The target is a DUF4352 domain-containing protein from Streptomyces, possibly just one domain of it: MRTRATVSLIAAGLILGLTGCNSNVPEASDKPGDRETTPSAAKSPATKPKSDAPLKLRAGTHWSDTDNDGSHISGTTTALSYIQPATGVDLPNEAADFKNPTWAVLEVKVCADDSSTSVLVAQDPWALGFADDTRLDAPSLSGSGVPKPEYPTGNGALVRAGTCLRGKITFSLEHGTRPATVIYAPMGRDPIEWAVPKV

The starting design is an 86-residue minibinder: SVERLVELSIELQQYMPVEEIEEELAKNERLLKRYREINEIIRDARGGEKSFNSIVKRVSEELPEDKEELEELAEKLEEILEKARQ

In silico complex, binder last:
């Protein structure tokens, strides 16, 4: 079903939030990963950021992991483009949850390394981030009427070793709003962000 | 096999909406129920990149076994997929 705004409340203290830095000065409880000058007093999700600044669109980010079953997975994920207002959305305004919507299209690409086992991917880890610390999670709009090719919803799609999958994720936004970032936040890993170009 | 069933469940949704797949299965409520159970498990397991094998493992652990029923579902999903590829 559509998962709009599952973003709870006001973000403070969510799963992978910030604020509870925890690094070098040992904070009780959890220990995130590396020390990036801080983790300071904020709780941090055990992660190892390469850079605090968002990536530029088209810059890929490589990931590698051993999944719960012991299988190796690895690949590169890229936010390719963000267009707002989008064309090619053949839906009435009533399809949005907003009285005066605008449409946006994010195009993404994932490539599995030759050494990876098959990887299941879907829209779910993608989101748009806003300056007020809110998020709009994918999937937002899907199905007929959205631009093709559509990045997978539902059960997702398999990406086999050495292959790539490219597709579009369509969002509805309240008119007059614009995200600051595109977020890729797979469970168990640090979020990666790309900057949305200003208009 | 469970592996094949998971593979079919993922692949078929790339060809047609899940509602149409369920309509094809609706003549047999047991198969429709099993199909929905598999999809729910797959969706609950996602949260990023997941290996295919981890999804198969989770479905194997959580889906009640009925070998004949699962084989029957796999055969029906194969038929639907074959028609969808035409």
């Amino acid at each position: 079903m559509r998962t709009r705004a599952t973003v709870s409340l006001i973000a403070a203290g969510l799963i992978l939030g910030l604020t509870g830095c925890n690094s070098n000065v040992p904070e009780a409880s959890d220990k995130p990963g590396d020390r990036e000058t801080t983790p300071s007093a904020a709780k941090s999700p055990a992660t190892k950021p390469k850079s605090d600044a968002p990536l530029k669109l088209r810059a890929g980010t490589h990931w590698s992991d051993t999944d719960n079953d012991g299988s190796h997975i690895s690949g590169t994920t890229t936010a390719l483009s963000y267009i707002q207002p989008a064309t090619g959305v053949d839906l009435p305004n009533e399809a949005a949850d907003f009285k005066n919507p605008t449409w946006a299209v994010l195009e993404v690409k994932v490539c599995a390394d030759d050494s990876s086992t098959s990887v299941l991917v879907a829209q779910d880890p993608w989101a748009l981030g806003f300056a007020d610390d809110t998020r709009l999670d994918a999937p937002s709009l899907s199905g007929s009427g959205v631009p093709k090719p559509e990045y997978p919803t539902g059960n997702g799609a398999l990406v086999r070793a050495g292959t790539c999958l490219r597709g579009k994720i369509t969002f509805s936004l309240e008119h007059g709003t614009r995200p600051a970032t595109v977020i890729y936040a797979p469970m168990g890993r640090d979020p990666i962000e790309w900057a949305v170009p200003k208009v | 096999s469970v592996e094949r069933l998971v593979e079919l469940s993922i692949e078929l949704q790339q060809y047609m909406p899940v509602e149409e797949i369920e309509e094809e299965l609706a003549k047999n409520e047991r198969l429709l129920k099993r199909y929905r159970e598999i999809n729910e498990i797959i969706r609950d397991a996602r949260g990023g990149e997941k290996s295919f094998n981890s999804i198969v493992k989770r479905v194997s652990e959580e889906l009640p076994e009925d070998k004949e029923e699962l084989e029957e579902l796999a055969e029906k999903l194969e038929e639907i997929l074959e028609k969808a590829r035409q």

The site is made of strands and loops. Binder helices 1 and 3 gather around the target loop bearing G154 and N155, while binder R46 pairs with target D124. The binder loop at positions 47–51 runs past target M187, W63, Y184 and L120. Helix 4 then meets target S118, L120 and L158 and the acidic pair D67 and D69.

All structures, and all verdicts on whether binding rises, falls or holds steady, are computed rather than measured.

## Mutant 1: I55W

Introduced into the starting design, I55W is a large setback for predicted binding. Binder I55, in helix 4, rests against target L120. With tryptophan the complex cannot be modelled reliably, so there are no new contacts to inspect. The indole ring is probably too bulky for the space.

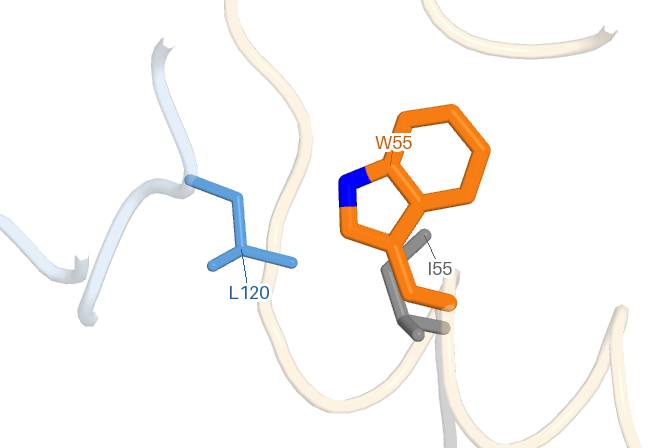
I55W beside target L120, with the old side chain gray, the new one orange and target residues blue. These views use one predicted model apiece and draw its polar contacts as dashes; the text goes by what most predictions agree on, which may be fewer bonds.

## Mutant 2: K50R and N53Q

This mutant and the current lead, still the starting design, are predicted to bind about equally. Arginine at loop position 50 keeps lysine's salt bridge to target D67 and its backbone hydrogen bond to L120. In helix 4, Q53 gives up the hydrogen bond to target S71 with no evident net cost. Neither mutation is kept.

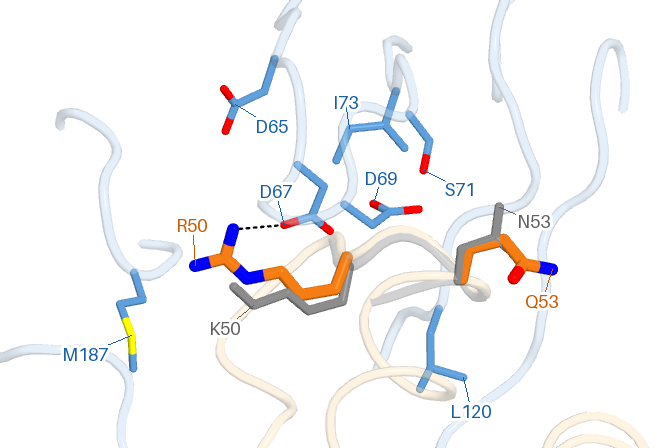
K50R and N53Q near target D67, D69, S71 and L120, with the old binder laid onto the new pose.

## Mutant 3: S9A

After S9A, the predicted affinity is higher. This helix 1 position hydrogen-bonds to target N155 through its backbone both before and after, so the contacts do not explain the gain. Alanine may help by favoring the helix while staying small. The mutant becomes the current lead.

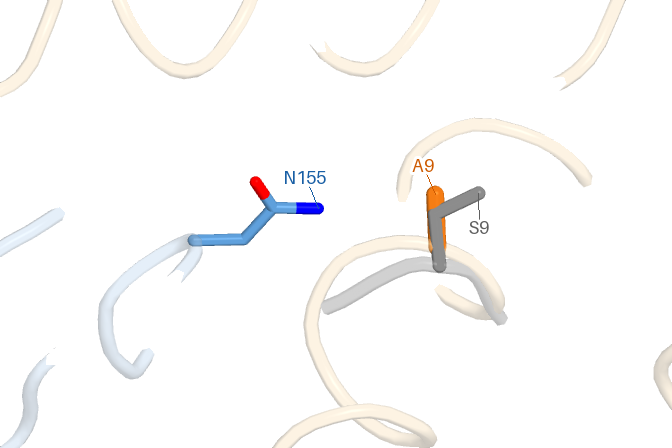
S9A beside target N155.

## Mutant 4: G47W and N53L

With G47W and N53L, the modelled interaction is weakened. Binder G47 makes a backbone hydrogen bond to target M187; tryptophan instead lies against D124 and M187. Binder L53 loses the bond to target S71, and binder S51 loses one to D67. Added nonpolar surface seems a poor exchange for these bonds, though neither mutation can be blamed alone. Both are dropped.

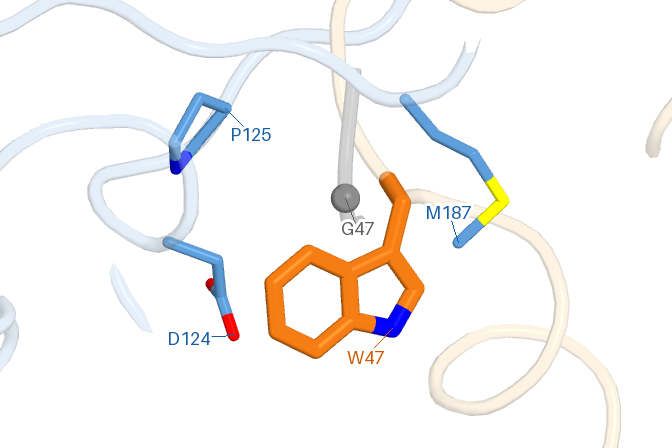
G47W near target D124, P125 and M187.

## Mutant 5: A9K

Adding A9K to the current lead should make binding much weaker. Lysine touches target N155 and hydrogen-bonds to it, but the binder shifts, and its Q13 and N39 both lose their bonds to that residue. A long side chain apparently disrupts the arrangement around N155, so A9 stays.

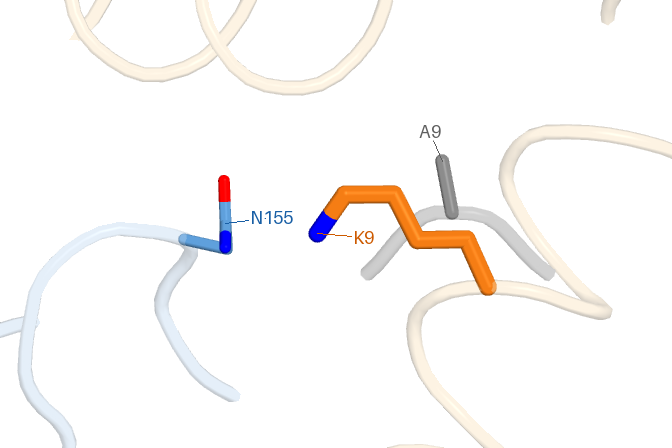
A9K beside target N155.

## Mutant 6: R43S

R43S is a neutral change for predicted binding. In the current lead, R43 of helix 3 only grazes target N155, and serine makes no lasting contact at all. The position appears to contribute little, and the mutation is not kept.

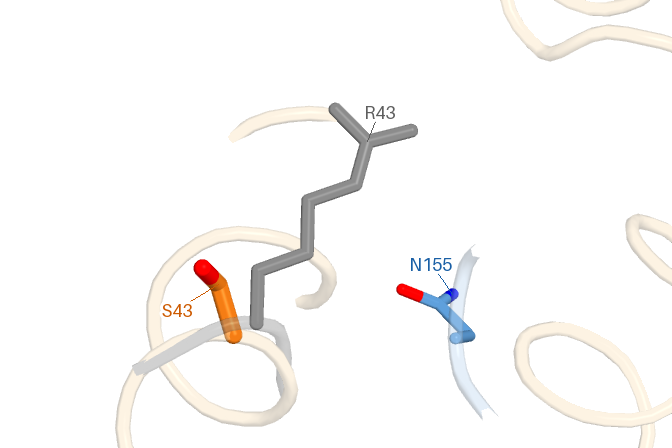
R43S near target N155.

## Mutant 7: N39T and F52L

Set against the current lead, this mutant is expected to bind about the same. In helix 3, T39 touches target N155 without asparagine's hydrogen bond, while binder Q13 gains a bond to N155, perhaps compensating. In helix 4, L52 retains phenylalanine's backbone bond to target S118 and its packing against S118 and L158, suggesting that an aromatic ring is dispensable. The current lead is unchanged.

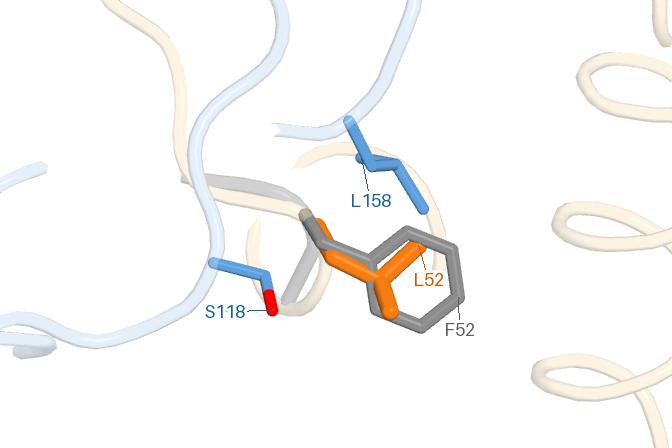
F52L with target S118 and L158.

## Mutant 8: I55T

After I55T, the computed affinity is lower. The smaller, more polar threonine scarcely reaches target L120. The binder loop changes too: E49 loses its packing against target W63 and V119, and K50 its salt bridge to D67. Together with I55W, this suggests that position 55 needs a medium-sized hydrophobic side chain. Isoleucine stays.

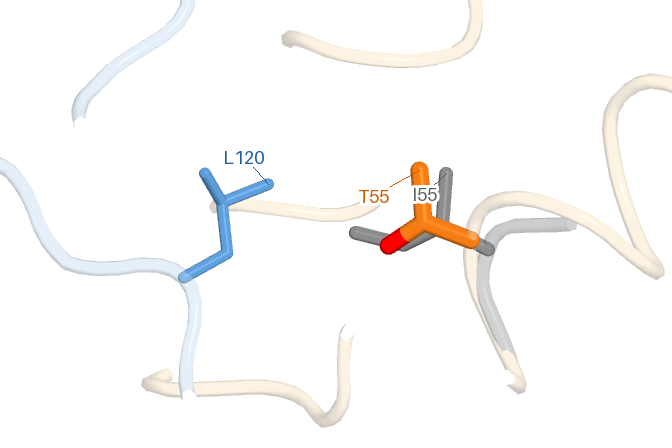
I55T beside target L120.

## Mutant 9: I42V and R46Q

In this helix 3 double mutant, the predicted interaction is weakened. Binder V42 touches target N155 as isoleucine does. Binder Q46 hydrogen-bonds to the target backbone at G154 and N155 but, being neutral, cannot replace arginine's salt bridge to D124. The lost charge is a plausible cause, although the smaller valine may also matter. Both mutations are dropped.

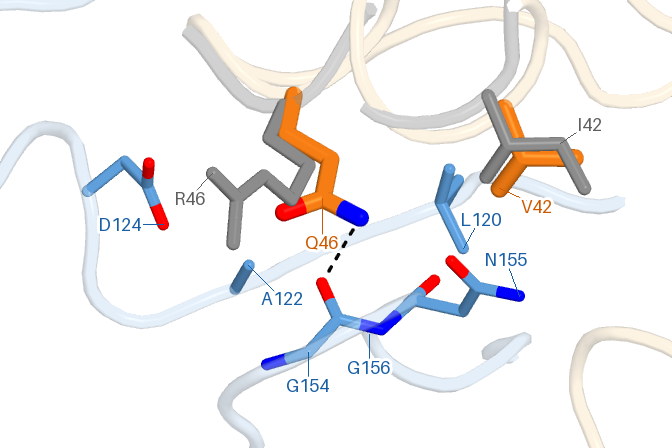
I42V and R46Q near target A122, D124, G154 and N155.

## Mutant 10: A9L

Adding A9L should make binding far weaker. Alanine's backbone bond to target N155 disappears, and leucine hardly meets that residue. Binder Q13 trades its packing and its bond to the N155 backbone for a different hydrogen bond to N155, and binder R46 loses contact with target A122. Charged lysine and nonpolar leucine both fare badly here, which points to size as the problem. A9 is retained.

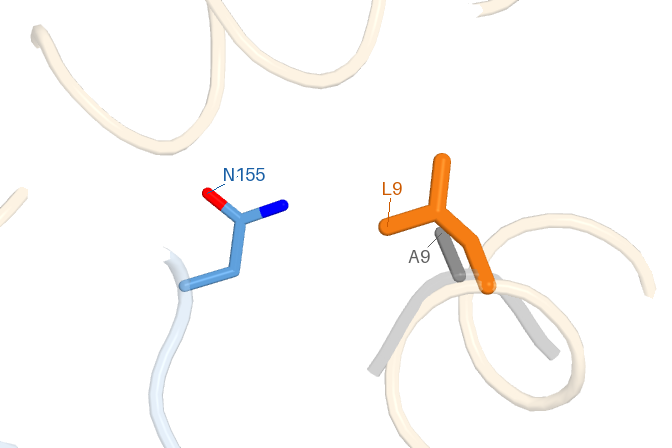
A9L beside target N155, with the old binder laid onto the new pose.

## Mutant 11: G48Y

Introduced into the binder loop, G48Y is a setback for predicted binding. Glycine sits lightly among target L120, P125, P186 and M187. Tyrosine settles against M187, but neighboring binder E49 loses its packing with target W63 and V119. Making room for the ring probably distorts the loop, and glycine stays.

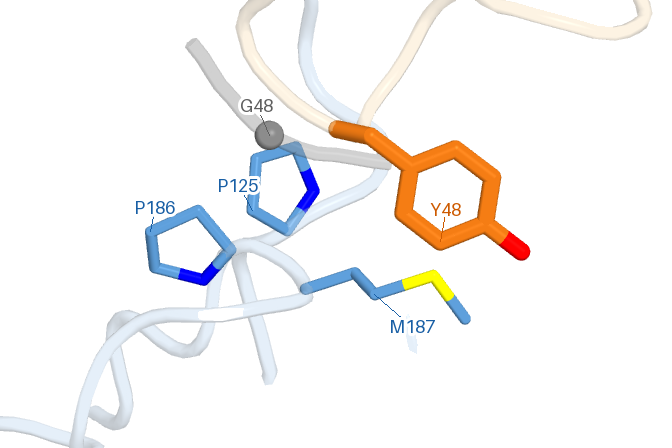
G48Y near target P125, P186 and M187.

## Mutant 12: G47N and S54E

Compared with the current lead, this mutant is predicted to bind more weakly. Binder N47 keeps the backbone bond to target M187 and adds contact with D124. In helix 4, E54 replaces serine's hydrogen bond to target D67 with bonds to N68, placing its negative charge near D67 and D69. This pair alone cannot tell us which mutation costs more, and it is not adopted.

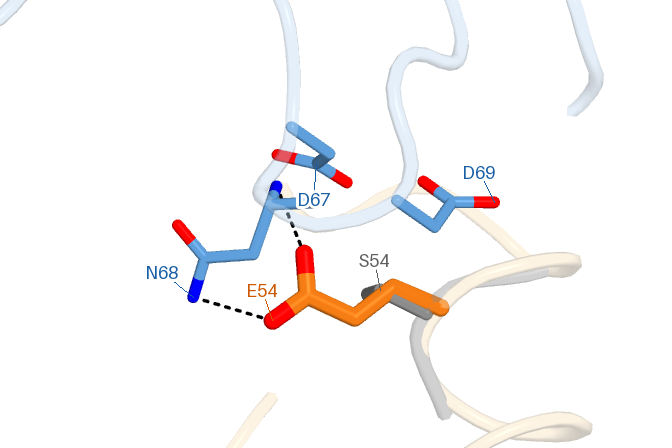
S54E near target D67, N68 and D69.

## Mutant 13: Q13K

After Q13K, the modelled affinity is lower. Lysine in helix 1 still lies against target N155 but lacks glutamine's hydrogen bond to its backbone. The neutral amide seems better matched to this target loop, so Q13 stays.

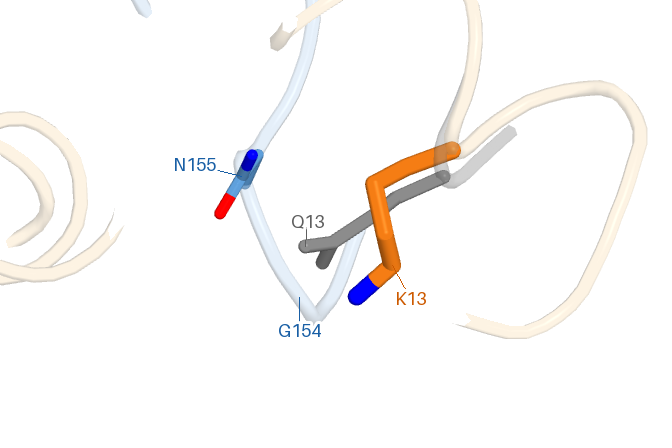
Q13K with target G154 and N155.

## Mutant 14: R46N and K50R

With R46N and K50R, the computed interaction is weakened. The short N46 touches target L120 but loses both the salt bridge to D124 and the bond to the G154 backbone. Binder E49 also loses contact with target V119. Since R50 again preserves lysine's contacts, position 46 is the likelier cause, though it is not tested alone. Neither mutation is kept.

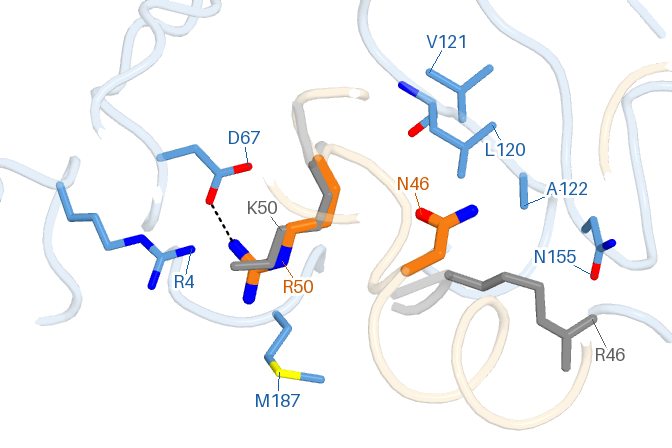
R46N and K50R near target D67, L120, A122 and N155.

## Mutant 15: S54E

Adding S54E by itself should make binding tighter. Glutamate rests against target D67, loses serine's hydrogen bond, and brings like charge close to D67 and D69. Binder R46 gains contact with target V121, but the contacts offer no clear explanation for the improvement.

Mutant 12 differs from this one only by G47N, which implicates the loss of glycine in that setback. S54E joins S9A in the current lead.

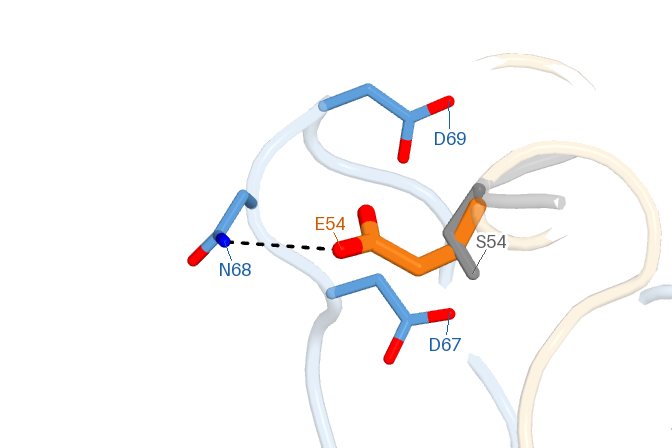
S54E with target D67, N68 and D69.

## Mutant 16: R46K and E49Q

Introduced together, R46K and E49Q improve predicted binding. Binder K46 keeps the salt bridge to target D124 and the bond to the G154 backbone. Binder Q49 gives up glutamate's salt bridge to target R189, its hydrogen bond to W63 and its contact with V119. It still lies against W63 and Y184 and bonds to Y184, and it adds contact with P186.

The binder backbone at positions 48 and 49 now hydrogen-bonds to target R189, while binder Q13 loses its bond to N155. A better-seated loop may account for the gain, but the credit belongs to the pair. Both mutations are carried forward.

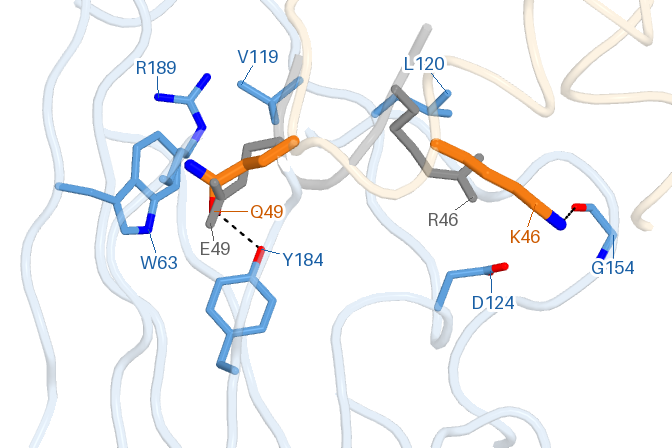
R46K and E49Q near target W63, D124, G154, Y184 and R189.

## The final design

The best design carries S9A, R46K, E49Q and S54E: SVERLVELAIELQQYMPVEEIEEELAKNERLLKRYREINEIIRDAKGGQKSFNEIVKRVSEELPEDKEELEELAEKLEEILEKARQ

It is predicted to bind far better than the starting design, and its interface is modelled with confidence.

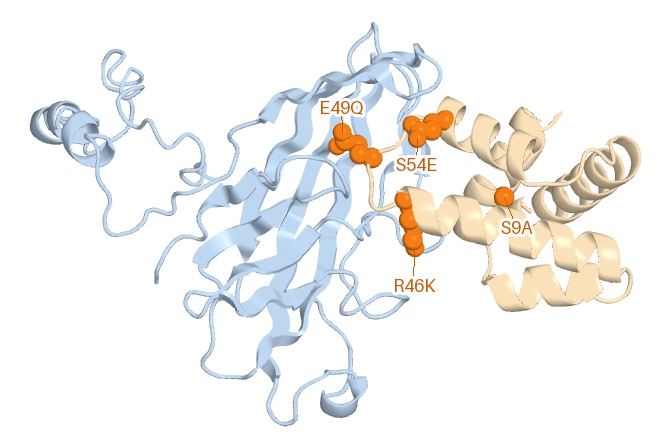
The whole final complex, with the target pale blue, the binder pale orange and side chains that differ from the start as orange spheres.

## What this target wants

Around target N155, the predictions favor a small residue at binder position 9, with alanine the best tried, and glutamine over lysine at 13. At binder position 46 they favor a long, positive side chain that reaches target D124. Target L120 and L158 suit hydrophobic partners: isoleucine at binder position 55, and phenylalanine or apparently leucine at 52.

The binder loop makes much of its contact through backbone hydrogen bonds, and the predictions favor glycine at 47 and 48. Glutamine at 49, tested alongside K46, suits target W63 and Y184. Glutamate is favored at binder position 54 despite its acidic neighbors, while 39, 43 and 53 appear more tolerant, and 50 seems to accept either lysine or arginine.

The predictions argue against large side chains at binder position 9, replacing the loop glycines, removing the charge at 46, and either a bulky ring or a small polar residue at 55.